Designing a minibinder against cold shock-like protein CspA

The target was cold shock-like protein CspA from Alphaproteobacteria.

Target sequence: MAKGEVRWFNYKKGYGFISQDGQEENDVFVHISAVKASGITKLQEGQKVEYEIKEQKNGKMAAENLKTSE

Starting binder sequence: NLEAKKARDFLEDVEHMIRKARERAKSEEDLRRRIRNVFNMALDIIDHKGFPEKLKKEIEKLSEEPSDETAEKLREIAKRFAEAAENQ

In silico complex, binder last:
């Protein structure tokens, strides 16, 4: 399970990016479907999150199973 | 139209990411590192959204030398892409 911070997330566009602790140049794509499936109402820039990195059908990686801290 | 909206969204994302990189950079070396991340995110969006291969190739070429200068060229490419999509 990876840890990082929300770089940005745009609900109208339906995606954003999350940083990966220890890897400043490899931010991870996250789709709104994964956010909703994780039970998260709102992601905010700078918010600390834990997540899993999963391979998509097209071979690209994305964040899933997100958990936010209080 | 949907294609035009996607192209405008991409331009907005590119502009936002560049602005944040410039605002947060602590040095020229740090700025180059942050711009490299901007290029990586832009290419990831292109792949995820299925944008044209021509657009991808143009941006990949610039990403070989991440800098404040090539960030401006990236913004210009995204702007031209959005303008072309609006005229379809």
């Amino acid at each position: 399970m990876a840890k990082g911070e929300v770089r940005w997330f745009n609900y109208k566009k339906g995606y954003g990016f999350i940083s990966q602790d220890g890897q400043e140049e490899n931010d991870v794509f996250v789709h709104i479907s994964a956010v909703k499936a994780s039970g998260i109402t709102k992601l905010q820039e700078g918010q600390k999150v834990e997540y899993e990195i999963k391979e998509q059908k097209n071979g690209k990686m994305a964040a899933e199973n997100l958990k936010t801290s209080e | 139209n949907l294609e035009a909206k996607k192209a405008r969204d991409f331009l907005e994302d590119v502009e936002h990411m560049i602005r944040k990189a410039r605002e947060r950079a602590k040095s020229e070396e740090d700025l180059r590192r942050r711009i490299r991340n901007v290029f990586n995110m832009a290419l990831d969006i292109i792949d995820h959204k299925g944008f044209p291969e021509k657009l991808k190739k143009e941006i990949e070429k610039l990403s070989e030398e991440p800098s404040d200068e090539t960030a401006e060229k990236l913004r210009e490419i995204a702007k031209r892409f959005a303008e072309a999509a609006e005229n379809q």

All structures and outcomes here came from computation, and none was measured in an experiment.

1. D9H/E12A scored below the starting design, which remained the parent sequence. Both original residues sat on binder helix 1 and engaged target Lys13, Asp9 through packing and a backbone hydrogen bond and Glu12 through a salt bridge. The variant could not be placed reliably on the target, but removing two negative charges beside a lysine was a plausible cost.

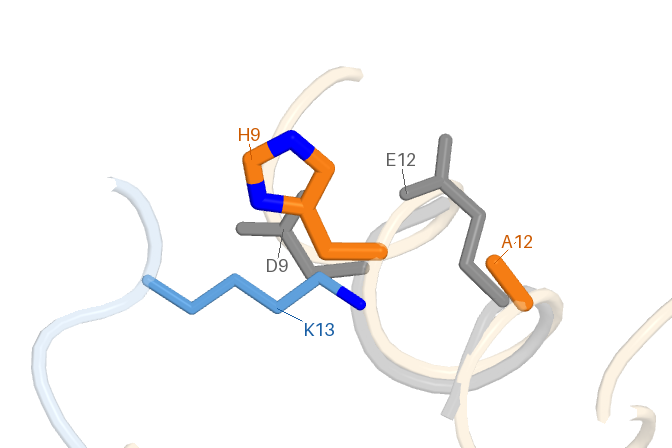
D9H/E12A beside target Lys13, with old side chains in gray, new ones in orange and the target's residues in blue. In every panel, a dashed line is a polar contact in that particular model; the description keeps to bonds found in a majority of the models.

2. N37Y/M41F was predicted to bind far worse than the parent sequence. On binder helix 2, Asn37 had touched target Glu25 and hydrogen-bonded to Asp27, while Met41 lay against target Phe17 and Asp27. Two bulky rings may have crowded this partly acidic patch, although no dependable complex emerged to confirm it.

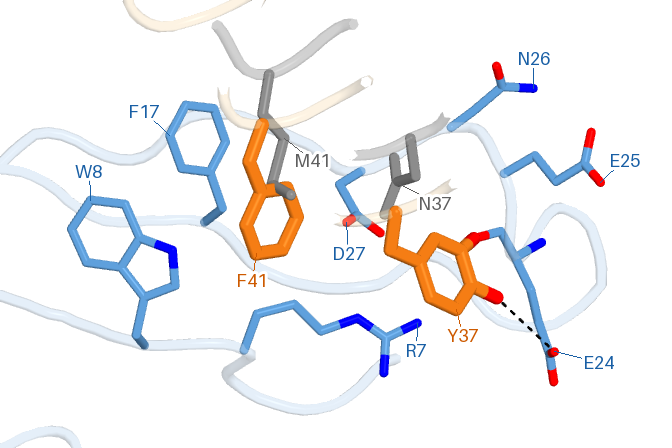
N37Y/M41F among target residues including Trp8, Phe17, Glu25 and Asp27.

3. E12K/N37D scored far below the parent sequence. Its binding mode was uncertain, but charge repulsion offered a likely explanation. Binder position 12 turned positive where it had paired with target Lys13, and position 37 turned negative beside target Glu25 and Asp27.

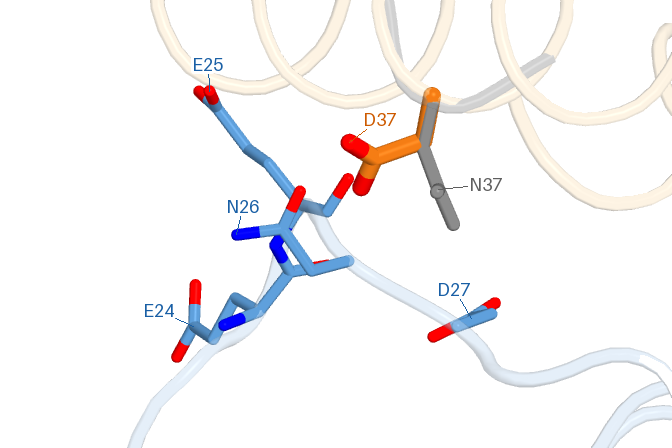
N37D near target Glu24, Glu25, Asn26 and Asp27, with the variant laid onto the earlier design's pose.

4. E12W/K20Y was predicted to weaken binding. The changes removed the charges behind two salt bridges on helix 1, from binder Glu12 to target Lys13 and from binder Lys20 to target Glu45. Aromatic side chains apparently did not compensate, though where they would sit was unresolved.

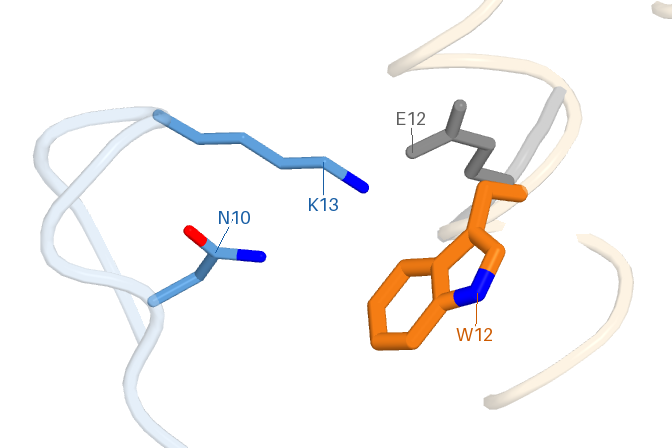
E12W with target Asn10 and Lys13.

5. With M41V/H48L, the binder scored below the parent sequence. Binder Met41 had reached target Phe17 and Asp27, and His48 had rested on target Phe29. Valine is short and a poor helix former, and leucine has no ring to offer an aromatic neighbour. Either could have mattered, and the modelled complex was too uncertain to say more.

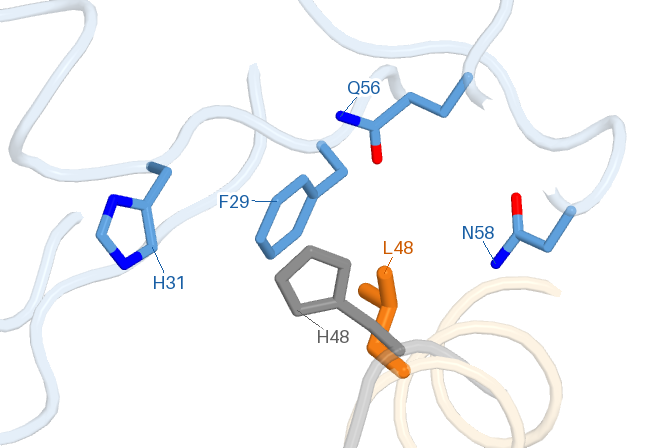
H48L with target Phe29, His31, Gln56 and Asn58.

6. E12Q/M41R was predicted to bind worse, leaving the starting design as the parent sequence. Glutamine removed the charge that binder Glu12 had offered target Lys13. Binder Arg41 could in principle have paired with target Asp27, but no trustworthy structure showed this, and its effect could not be separated from that of E12Q.

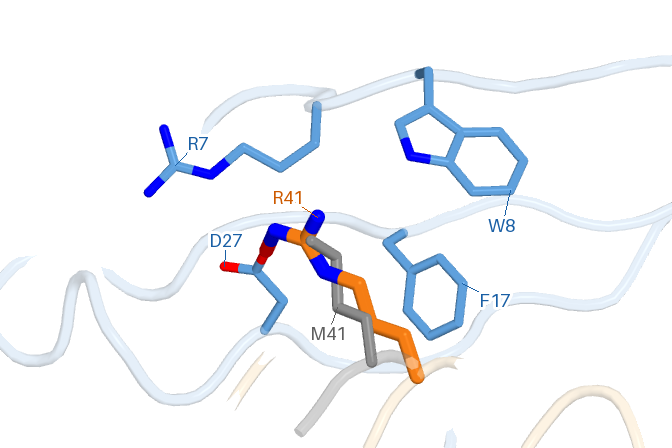
M41R with target Arg7, Trp8, Phe17 and Asp27.

7. M41K/H48F was predicted to strengthen binding, and both changes entered the parent sequence. Binder Lys41 kept methionine's packing against target Phe17 and Asp27 and added a salt bridge to Asp27, as suits a hydrocarbon stem with a charged tip. Binder Phe48 contacted target Tyr15, Phe29 and His31, where histidine had reached only Phe29. Elsewhere, binder Asp44 gained contact with target Phe29 and a salt bridge to Lys60, and binder Lys49 hydrogen-bonded to the backbone of target Lys13. On helix 1, His16 and Met17 lost contact with target Trp8, and Arg24 lost its bridge to target Glu45. The gains on helix 2 seemingly outweighed those losses, but neither change could be credited alone.

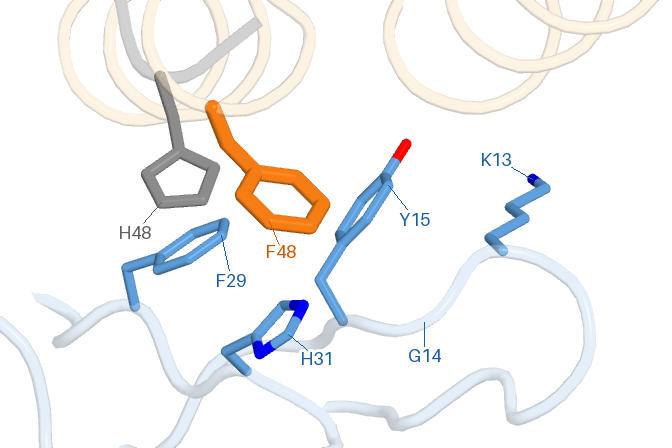
H48F among target residues including Tyr15, Phe29 and His31.

8. D13E/F48Y scored far below the new parent sequence. Binder Asp13 had fitted against target Trp8, Lys13 and Tyr15, forming a salt bridge to the lysine and a hydrogen bond to the tyrosine. Glutamate's extra length may have spoiled that geometry, or a hydroxyl at binder position 48 may have fitted poorly among target Tyr15, Phe29 and His31. Without a reliable structure, both remained guesses.

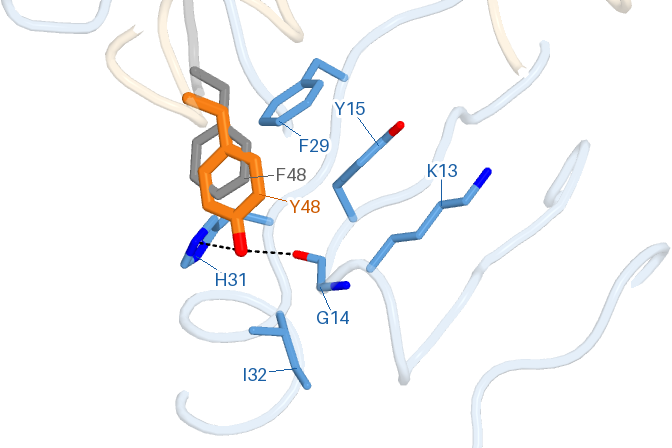
F48Y with target residues including Tyr15, Phe29, His31 and Ile32.

9. E12R/L43K was predicted to bind worse than the parent sequence. Binder Arg12 made no lasting contact with the target, whereas glutamate had paired with target Lys13. Position 43 on helix 2 only grazed target Lys60, whether as leucine or lysine. The lost salt bridge was the more visible explanation, although both changes put positive charge near a target lysine.

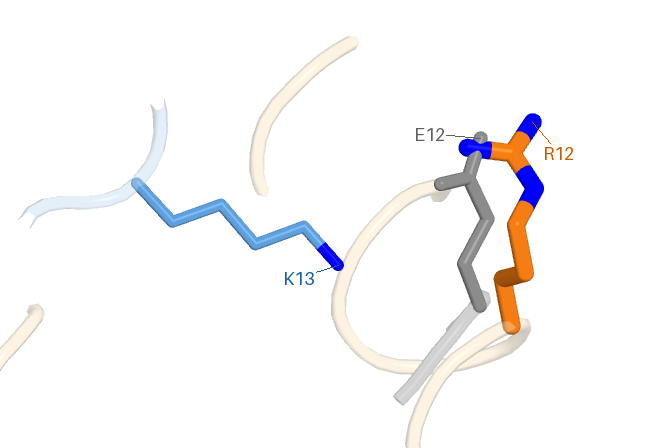
E12R beside target Lys13.

10. R36D/D44E was predicted to weaken binding greatly. Binder Arg36 had no persistent target contact in the parent sequence, while Asp44 lay against target Phe17 and Phe29 and paired with Lys60. The variant's placement was doubtful. A longer side chain may not have fitted at 44, and binder Asp36 may have been repelled by target Glu25, the partner of Arg36 in the starting design.

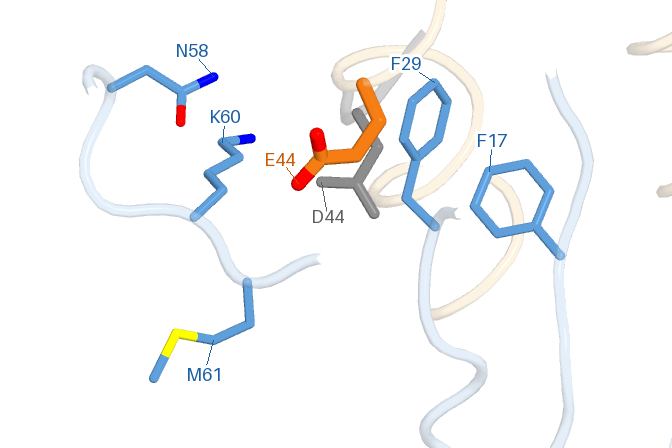
D44E with target residues including Phe17, Phe29 and Lys60.

11. The N37R/K41L variant scored far below the parent sequence. Binder Asn37 had rested against target Glu25, and Lys41 had touched target Phe17 while pairing with Asp27. Leucine could offer that carboxylate no polar partner, and arginine may have been too large at 37 despite its complementary charge. No well-defined complex was available to check either idea.

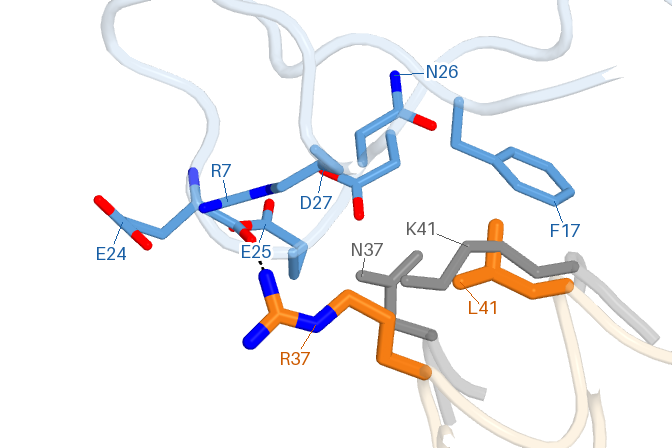
N37R/K41L with target residues including Phe17, Glu24, Glu25 and Asp27.

12. D9G/K49T scored about level with the parent sequence and was not carried forward. Binder Gly9 made a backbone hydrogen bond to target Lys13 in place of aspartate's packing. Binder Thr49 lost lysine's hydrogen bond to the Lys13 backbone and only brushed target Tyr15. Meanwhile, binder Arg33 gained a salt bridge to target Glu25, Phe48 traded target His31 for Gln56, and Asp13 stopped packing against target Tyr15. These gains and losses may have roughly cancelled.

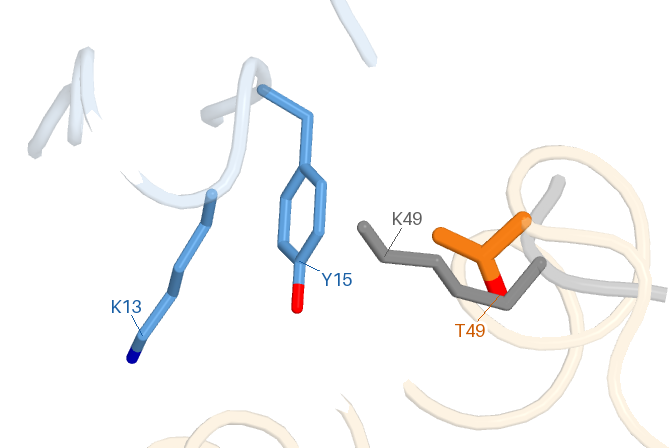
K49T with target Lys13 and Tyr15.

13. D13A/N37H was predicted to bind much worse. Alanine removed the carboxylate through which binder Asp13 had engaged both target Lys13 and Tyr15, and histidine put a ring where binder Asn37 had met target Glu25. Either could have disrupted the interface, and the variant found no convincing bound arrangement.

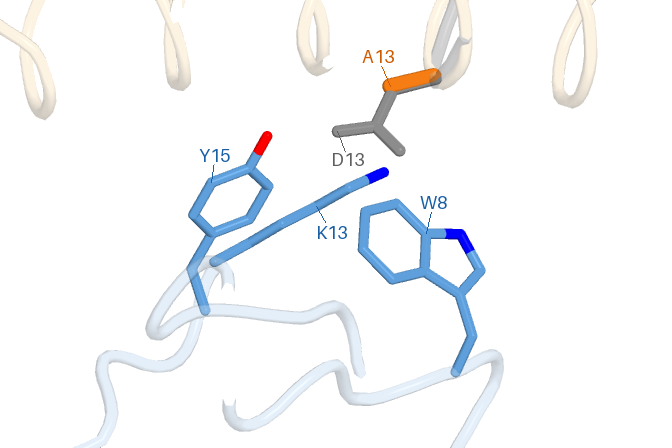
D13A with target Trp8, Lys13 and Tyr15, with the variant superimposed on the earlier design's pose.

14. I45K/D47T scored far below the parent sequence. Binder Ile45 had covered target Tyr15 and Phe17, and Asp47 had formed a salt bridge with target Lys60. The new contacts could not be established, but the variant probably paid for putting a charge on an aromatic surface, for losing an ion pair, or for both.

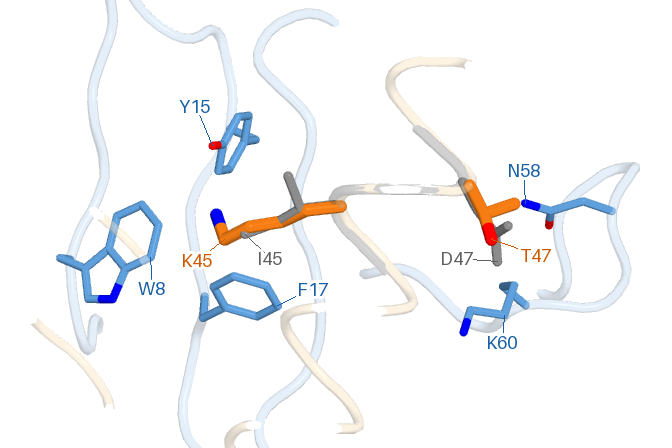
I45K/D47T laid onto the earlier design's pose, near target residues including Trp8, Tyr15, Phe17 and Lys60.

15. K41N/K49Y was predicted to bind far better and became the parent sequence. Binder Asn41 stayed against target Phe17 and replaced the salt bridge to Asp27 with a hydrogen bond, suggesting that a positive charge was unnecessary there. Binder Tyr49 gave up lysine's bond to the backbone of target Lys13, but both packed against target Tyr15 and hydrogen-bonded to it. Binder Asn37 also regained contact with target Asp27. A compact polar group at 41 and a hydroxyl-bearing ring at 49 may each have helped, but they were tested only together.

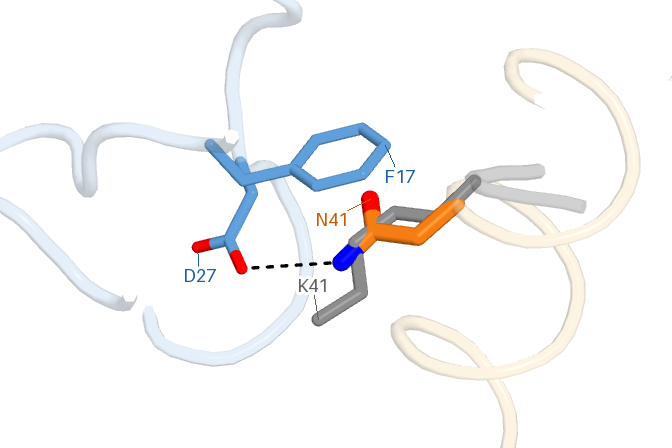
K41N with target Phe17 and Asp27.

16. R36N/Y49V was predicted to weaken binding sharply relative to that parent sequence. Binder position 36 held no stable target contact before or after, while Val49 lost both the packing and the hydrogen bond that tyrosine had made with target Tyr15. This pointed to valine being too short to reach, although an indirect effect of R36N could not be excluded.

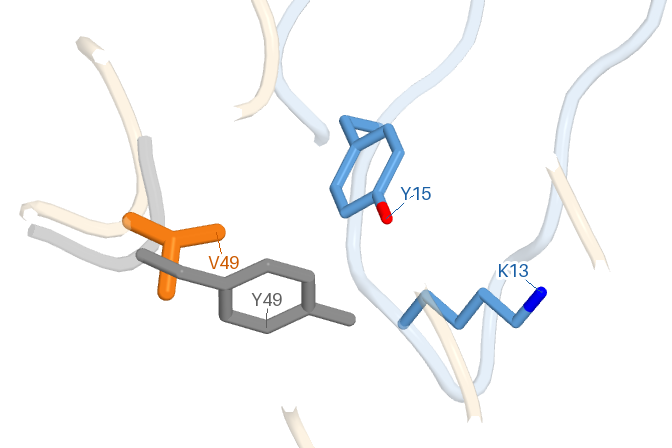
Y49V with target Lys13 and Tyr15.

The best design was variant 15, which carried M41N/H48F/K49Y relative to the starting design and was predicted to bind far better than it.

Final binder sequence: NLEAKKARDFLEDVEHMIRKARERAKSEEDLRRRIRNVFNNALDIIDFYGFPEKLKKEIEKLSEEPSDETAEKLREIAKRFAEAAENQ

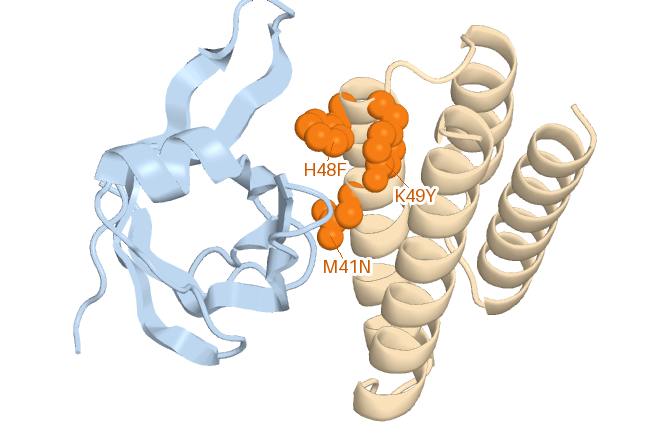
The whole final complex, with the target in pale blue, the binder in pale orange and side chains that differ from the start as orange spheres.

The predictions favored a binder that covered the target's aromatic strands and supplied polar partners around them. On binder helix 2, that meant a hydrophobic Ile45 over target Trp8, Tyr15 and Phe17, an aromatic Phe48 against target Tyr15, Phe29 and His31, and Tyr49 hydrogen-bonded to target Tyr15. Small amides at binder positions 37 and 41 suited target Asp27, and aspartates at 44 and 47 paired with target Lys60. On helix 1, the acidic Glu12 and Asp13 held target Lys13, with Asp13 also meeting Trp8 and Tyr15. The final model also showed binder Met17 on target Trp8 and Arg24 paired with target Glu45, while Asp9 appeared replaceable.

Because the changes came in pairs, the preferences at single positions were inferences. With that caution, the predictions favored keeping the binder's negative charges at 12, 13, 44 and 47, without lengthening the aspartates at 13 and 44. They argued against bulky or acidic residues at 37, purely hydrophobic replacements at 41, a charge at 45, leucine or tyrosine at 48, and trading Tyr49 for a short side chain.